Biochemist: Which surface of the target does this nanobody cover?

Structural biologist: A largely helical patch of leucines and charged side chains on an alpha/beta-type small, acid-soluble spore protein from Bacillota. The structures and binding effects are all predictions, not measurements, and may be mistaken.

Biochemist: The target sequence is: MPKNAKSPSGKGKQKKPKELTPLDRLKLEIAKELGLAEKIASAGWAELTAAESGRLGGVLNRRLKELQLAIGPKGTLIPTAKS

The starting nanobody, numbered sequentially rather than by an antibody scheme, is: QVQLVESGGGLVQAGGSLRLSCAASGRTDSIRNMGWFRQAPGKEREIVGAINLIVDIAYYADSVRGRVTISRDYAQNTVYLQMNSLKPEDTAVYYCAASSRWYSRGLSPDADYNYWGQGTQVTVSS

This is the structural model for those sequences.
């Protein structure tokens, strides 16, 4: 579901809207490796093809295992049981 | 392109604490991972811990787990190693290291690090 009505715009800035979450930073680093960073910056995440999204998701899953991390709430990353 | 300078080493009694600093300068925007290593006389250099600068997650070797904490100061390009409950076997030269590689199994071998400091001596007396 899009969160159009729940956008933080217009209501006091309780969050830093330009700061990326750890998950966002990880995704962007992977996008750079896959050659997708410019497309995302100019056209947005929604314009990735199914193949591009699948590649990024597959790499993301592998990198999370390598880093011994799991996805937590609100774009955080949580260490897995044994780091 | 990147210079690393360790500081904060010295002599400390067993059971004490010490905080090491690693200040990075130069082209630091390419650095993705930083590690702390130590080498005692007659032993191989071993990793103590590392921090992934993309996600701000630290990893620790089993030999020091629970006794050390790695943190960083975003404004000063500085990474810290807080060591508590120090033991004589922690006596070593401690090195910080940095890498542009951002993924690993948490702790990376020393061959993955591109830049190294000159080291700082930590001596723990009984």
């Amino acid at each position: 579901m899009p969160k159009n009505a729940k956008s933080p715009s217009g209501k006091g800035k309780q969050k830093k809207p330009k700061e990326l979450t750890p998950l966002d930073r990880l995704k962007l680093e992977i996008a750079k490796e896959l050659g997708l960073a410019e497309k995302i910056a100019s056209a947005g995440w929604a314009e990735l093809t199914a193949a591009e999204s699948g590649r990024l998701g597959g790499v993301l899953n592998r990198r999370l295992k390598e880093l011994q991390l799991a996805i937590g709430p609100k774009g955080t990353l949580i260490p897995t049981a044994k780091s | 392109q990147v210079q690393l300078v360790e500081s904060g080493g010295g002599l400390v009694q067993a059971g004490g604490s010490l905080r090491l600093s690693c200040a990075a300068s130069g082209r630091t925007d390419s650095i993705r991972n930083m590690g702390w290593f130590r080498q005692a006389p007659g032993k191989e250099r071993e990793i103590v811990g590392a921090i992934n600068l993309i996600v701000d997650i630290a990893y620790y070797a089993d030999s020091v787990r629970g006794r050390v904490t790695i943190s960083r100061d975003y404004a000063q390009n500085t990474v810290y190693l807080q060591m508590n409950s120090l033991k004589p076997e922690d006596t070593a030269v401690y090195y910080c290291a940095a890498s542009s590689r951002w993924y690993s199994r948490g702790l990376s071998p020393d061959a993955d690090y591109n830049y190294w400091g000159q080291g700082t001596q930590v001596t723990v007396s009984s």

Does editing the binder's Gly106 to Pro raise binding?

Structural biologist: It does, by a large predicted margin. In CDR3, glycine only grazes target Glu66 and Leu67, whereas proline rests against Leu67 and Gln68. Binder Val55 and Ser104 also gain packing, though Trp102 loses touch with target Ile30 and Glu33. Proline probably adds nonpolar surface while stiffening the loop. This mutant becomes the parent.

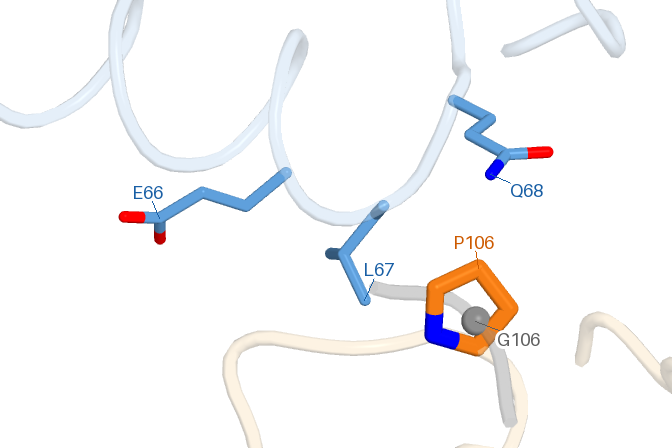
Gly106 to Pro, with the old residue gray, the new one orange, and target Glu66, Leu67 and Gln68 blue. Here and below, any dashes link polar atoms that lie close in one sampled model; only those that persist from model to model count as bonds in the text.

Biochemist: How would Tyr59 to Ile change engagement with the target?

Structural biologist: It greatly weakens predicted engagement. This CDR2 tyrosine lies against target Leu67 and hydrogen-bonds to its backbone. The mutant has no reliable pose, so I can only infer that a shorter, branched side chain fits poorly. The parent stays.

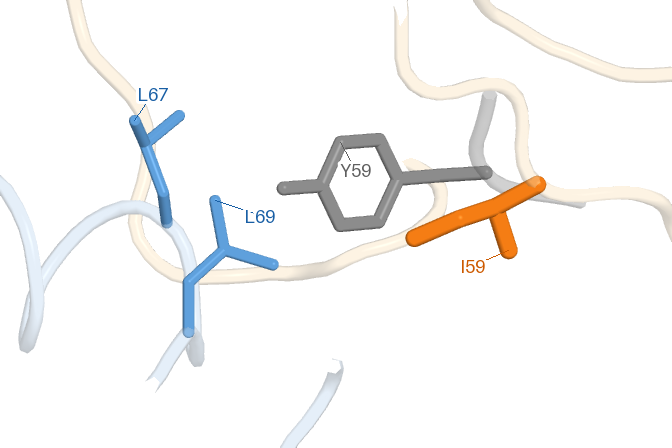
Tyr59 to Ile, with target Leu67 and Leu69.

Biochemist: I only have budget for improvements. Does Ile54 to Val with Ser104 to Phe and Pro106 to Thr qualify?

Structural biologist: It doesn't; predicted binding drops sharply. In the parent, CDR2's Ile54 meets target Arg25 and Glu29, while CDR3's Ser104 and Pro106 cover target Glu66 through Gln68. The mutant cannot be placed confidently, and no single edit can be blamed.

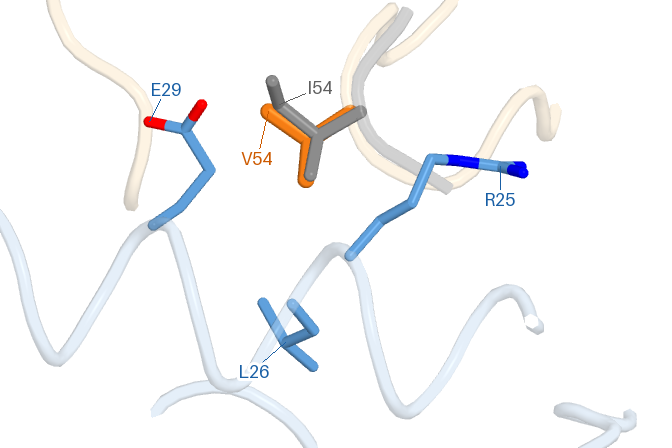
Ile54 to Val, with target Arg25, Leu26 and Glu29.

Biochemist: Does the mutant with Ser104 to Pro, Pro106 to Gly and Ala111 to Gly lose affinity?

Structural biologist: Yes, a large loss is predicted. Position 104 trades packing against target Glu66 for a brush with Leu67, position 106 lets go of Leu67 and Gln68, and binder Tyr59 loses its packing too. Position 111 has no lasting contact either way. Thinner coverage around target Leu67 may be the cost.

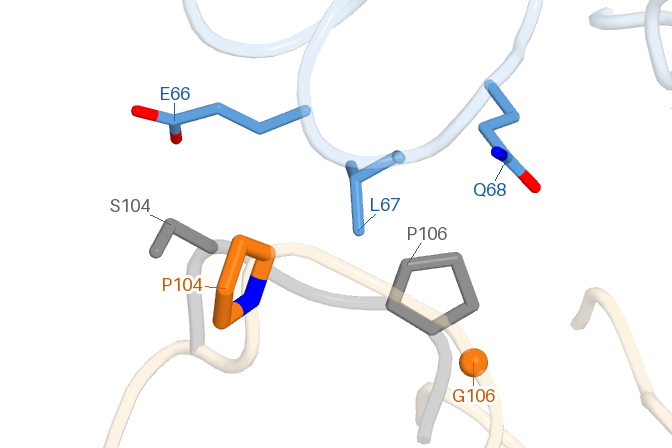
Ser104 to Pro and Pro106 to Gly, with target Glu66, Leu67 and Gln68.

Biochemist: With Arg32 to Lys, Tyr103 to Leu and Ser104 to Pro, is binding tightened or loosened?

Structural biologist: Tightened, going by the prediction. In CDR1, lysine keeps arginine's salt bridge to target Glu29 without the close approach to the target's own Lys32. Leu103 loses tyrosine's faint touch on target Leu67, and Pro104 only skims Glu66. Less charge repulsion could explain the gain, but the edits aren't separated. All three enter the parent.

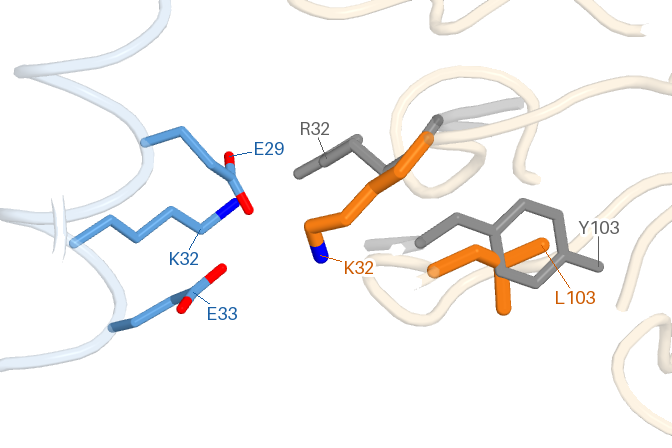
Arg32 to Lys and Tyr103 to Leu, with target Glu29, Lys32 and Glu33.

Biochemist: Say whether Lys32 to Arg, Leu103 to Tyr, Pro104 to Gly and Pro106 to Gly together raise binding.

Structural biologist: They don't; they lower predicted binding steeply. Arginine again sits near the positive charge of target Lys32, and position 106 loses its packing. Positions 103 and 104 have little contact before or after, though replacing both prolines with glycine may slacken CDR3.

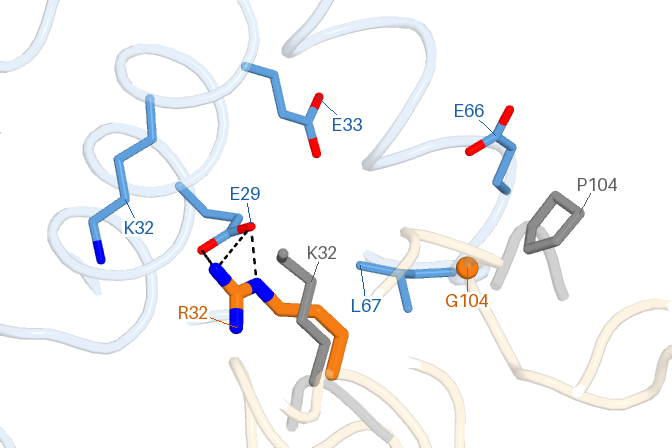
Lys32 to Arg and Pro104 to Gly, with target Glu29, Lys32, Glu33, Glu66 and Leu67.

Biochemist: How would Ile31 to Leu, Asp56 to Gly, Asp110 to Pro and Ala111 to Ser change engagement?

Structural biologist: They strengthen modelled engagement. Of the old residues, only Asp56 even grazes the target, at Arg25, and none of the replacements holds a contact. Elsewhere, binder Asn52 gains target Leu67, Ile54 gains Leu26, and Trp102 exchanges Leu67 for Glu29. The benefit seems indirect, perhaps through loop shape. This mutant is now the parent.

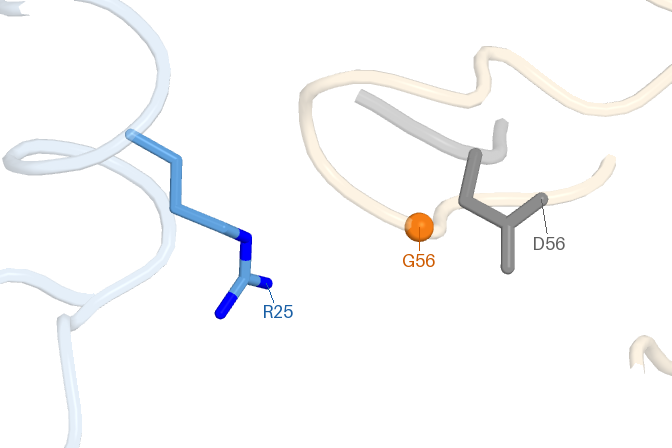
Asp56 to Gly, with target Arg25.

Biochemist: Does Ile54 to Thr with Leu103 to Glu and Pro104 to Arg earn a place in my budget?

Structural biologist: It doesn't; computed binding goes far down. Threonine still touches target Arg25 but loses isoleucine's backbone hydrogen bond there, along with the packing against Leu26 and Glu29. Glu103 merely brushes target Leu67. Arg104 gains a salt bridge to target Glu66, apparently too little to compensate.

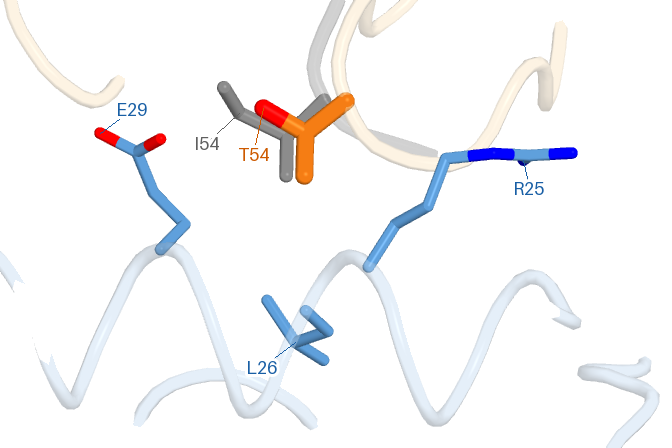
Ile54 to Thr, with target Arg25, Leu26 and Glu29.

Biochemist: Is affinity lost with Trp102 to Arg, Leu103 to Tyr, Pro104 to Trp and Leu107 to Phe?

Structural biologist: Yes, predicted affinity falls. The parent's Trp102, in CDR3, lies against target Leu26, Glu29, Glu33 and Arg63, and hydrogen-bonds to Glu33. Arginine there forms a salt bridge with Glu29, while the new Trp104 takes over the old tryptophan's contacts, possibly cushioning the loss. Positions 103 and 107 add little, and binder Lys32 now approaches target Lys32.

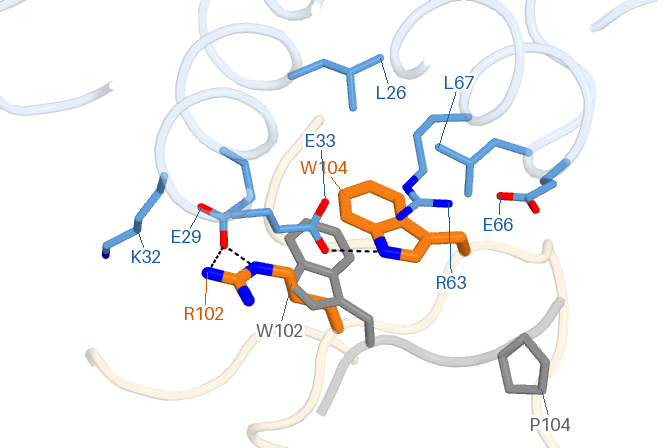
Trp102 to Arg and Pro104 to Trp, with the old binder overlaid on the new pose beside target Leu26, Glu29, Lys32, Glu33 and Arg63.

Biochemist: Do Lys32 to Arg, Val55 to Ile, Leu103 to Asn and Pro106 to Gly tighten or loosen binding?

Structural biologist: They are expected to loosen it greatly. In the parent, binder Lys32 pairs with target Glu29 and Glu33, and CDR2's Val55 nestles among target Leu26, Leu67 and Leu77. Isoleucine might crowd those leucines, and the proline ring at 106 is gone, but without a dependable pose the cause is unresolved.

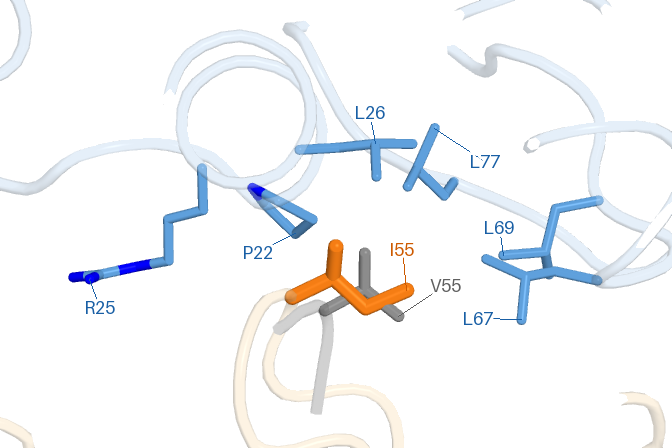
Val55 to Ile, with target Pro22, Arg25, Leu26, Leu67, Leu69 and Leu77.

Biochemist: Does Tyr59 to Phe raise binding?

Structural biologist: It doesn't; predicted binding is about flat. Removing the hydroxyl ends the hydrogen bond to target Leu67's backbone, but the ring settles against Leu69. Binder Val55 also loses its backbone bond to target Arg25. Given the isoleucine result, the aromatic ring seems more important than the hydroxyl. The parent keeps tyrosine.

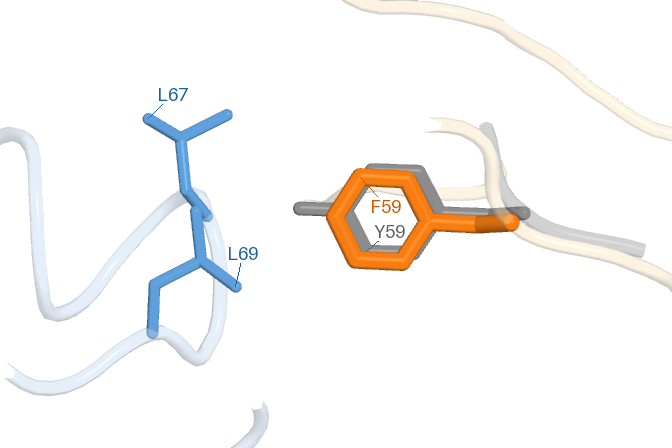
Tyr59 to Phe, with target Leu67 and Leu69.

Biochemist: What happens to engagement with Ile57 to Leu, Trp102 to Glu, Leu103 to Tyr and Pro106 to Gly?

Structural biologist: It weakens severely in the prediction, and the binder shifts. Glu102 holds none of tryptophan's contacts, plausibly repelled by target Glu29 and Glu33. Gly106 disengages, and CDR2's position 57 moves from target Leu69 to Pro79. Tyr103 reaches target Glu29, Arg63 and Leu67 without rescuing the mutant.

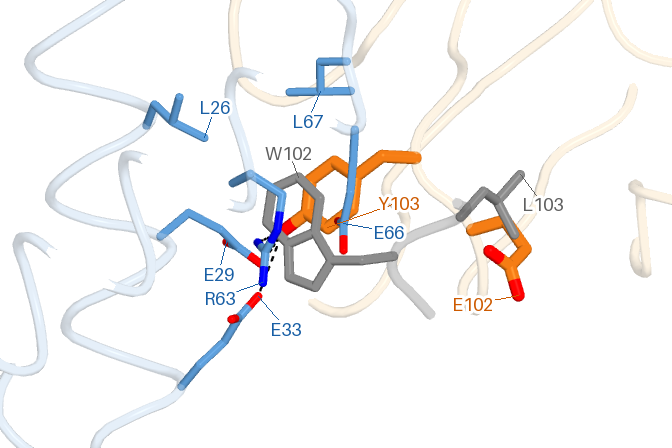
Trp102 to Glu and Leu103 to Tyr, with target Leu26, Glu29, Glu33, Arg63, Glu66 and Leu67.

Biochemist: Would Asn52 to Leu, Ile54 to Pro and Pro104 to Ile qualify as an improvement?

Structural biologist: No, predicted binding falls a long way. Leu52 keeps asparagine's contact with target Leu67, and Ile104 stays marginal. Pro54 retains only target Glu29, losing Leu26 and the backbone bond to Arg25. Proline lacks an amide hydrogen and may distort CDR2. The pose moves too, pulling binder Ile57 off target Leu69 and Pro106 off Leu67.

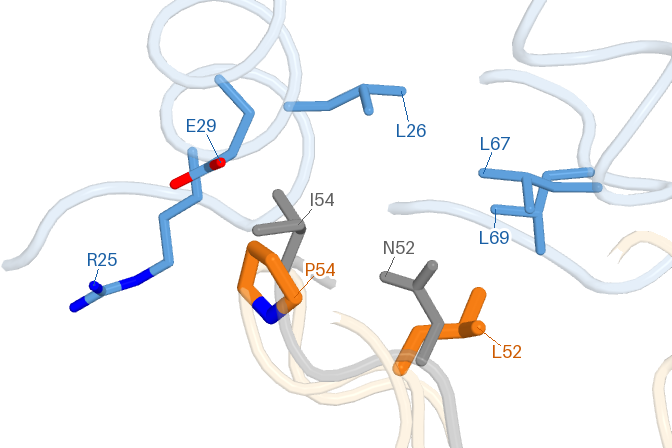
Ile54 to Pro and Asn52 to Leu, with target Arg25, Leu26, Glu29, Leu67 and Leu69.

Biochemist: Does the mutant with Ile57 to Leu, Pro104 to Phe and Pro106 to Gly lose affinity?

Structural biologist: Yes, its computed affinity is much lower. Phe104 gains packing against target Arg63, Glu66 and Leu67, but Gly106 releases Leu67 and Gln68. Leu57 again leaves target Leu69 for Pro79, and binder Tyr59 loses its hydrogen bond. Extra bulk at 104 apparently cannot replace those contacts.

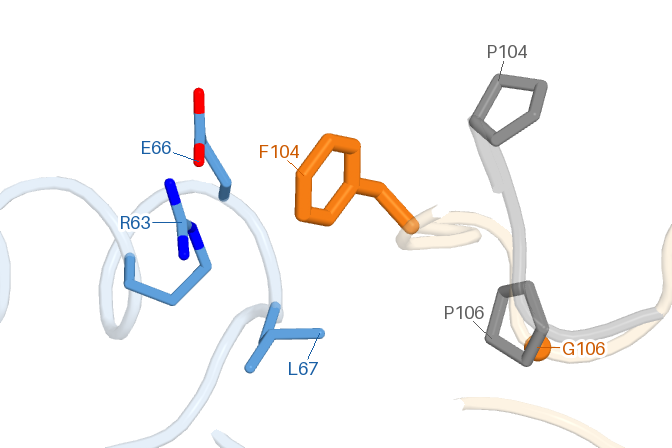
Pro104 to Phe and Pro106 to Gly, with the old binder overlaid on the new pose beside target Arg63, Glu66 and Leu67.

Biochemist: With Ile54 to Met alone, is binding tightened or loosened?

Structural biologist: Greatly loosened, by the look of the prediction. Isoleucine fits against target Arg25, Leu26 and Glu29, whereas methionine yields no trustworthy pose. Both are hydrophobic, so isoleucine's particular size and branching probably matter.

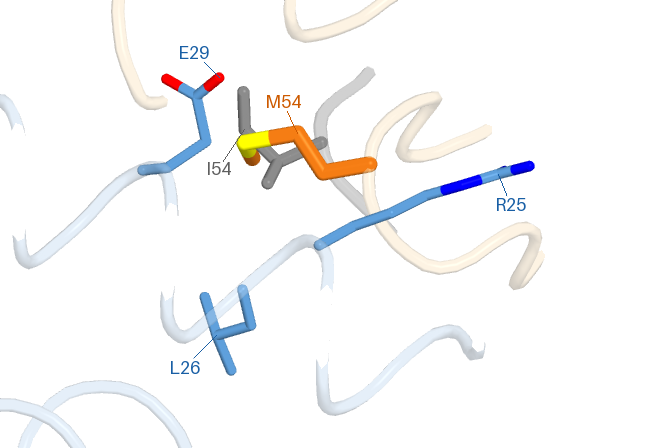
Ile54 to Met, with target Arg25, Leu26 and Glu29.

Biochemist: Say whether Ile54 to Tyr, Leu103 to Arg and Arg105 to Lys raise binding.

Structural biologist: They don't; expected binding is far lower, and the mutant's placement is uncertain. Tyrosine may be too bulky for isoleucine's spot on the target helix. The parent's Leu103 and Arg105 only skim target Glu66, but their edits could contribute too.

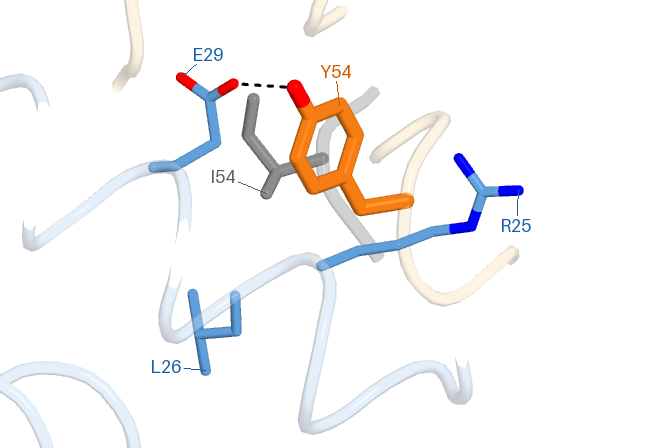
Ile54 to Tyr, with target Arg25, Leu26 and Glu29.

Biochemist: How would Arg105 to Asn change engagement?

Structural biologist: It sharply weakens predicted engagement. Locally, only a glancing contact with target Glu66 disappears, which hardly explains the drop. However, binder Asn52 loses target Leu67, and Ile54 loses both Leu26 and its backbone bond to Arg25. This CDR3 arginine may help position CDR2 indirectly.

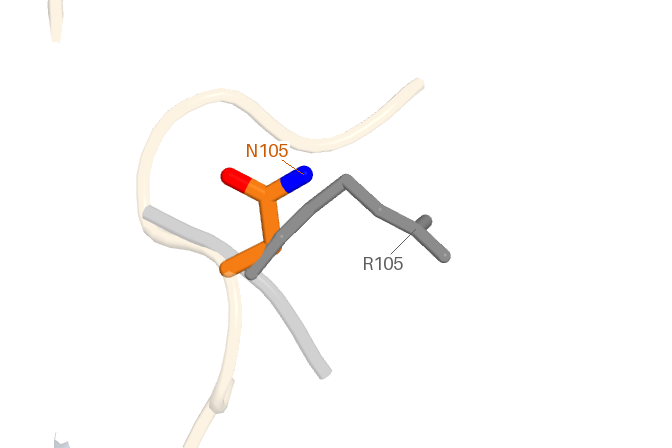
Arg105 to Asn, with the old binder overlaid on the new pose and no target residue near enough to draw.

Biochemist: Which design comes out best overall?

Structural biologist: The standing parent, predicted to bind far better than the start, with a confidently modelled interface. It carries Ile31 to Leu, Arg32 to Lys, Asp56 to Gly, Tyr103 to Leu, Ser104 to Pro, Gly106 to Pro, Asp110 to Pro and Ala111 to Ser.

Its sequence is: QVQLVESGGGLVQAGGSLRLSCAASGRTDSLKNMGWFRQAPGKEREIVGAINLIVGIAYYADSVRGRVTISRDYAQNTVYLQMNSLKPEDTAVYYCAASSRWLPRPLSPPSDYNYWGQGTQVTVSS

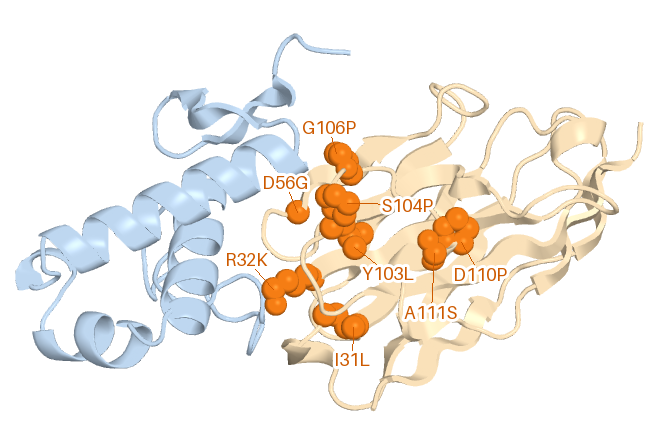
The whole final complex, with the target pale blue, the binder pale orange, and side chains that differ from the start as orange spheres.

Biochemist: So what does this target want from a binder?

Structural biologist: The predictions favor closely fitted nonpolar side chains over its leucines. Binder Pro106, against target Leu67 and Gln68, is the clearest gain. In CDR2 they favor Ile54 and Val55, which cover target Leu26 and hydrogen-bond through their backbones to Arg25, plus an aromatic ring at 59. Binder Asn52 and Ile57 complete the cover of target Leu67 and Leu69, though neither is edited alone.

At target Glu29 and Glu33, they favor binder Lys32 for salt bridges and Trp102 for broad packing and a hydrogen bond, both judged from combined edits. They also favor keeping binder Arg105 despite its scant contact. They weigh against replacing Ile54, returning glycine to 106 and, less certainly, putting arginine at 32 or an acid at 102. New contacts from 103 or 104 are not predicted to make up for disturbing this core.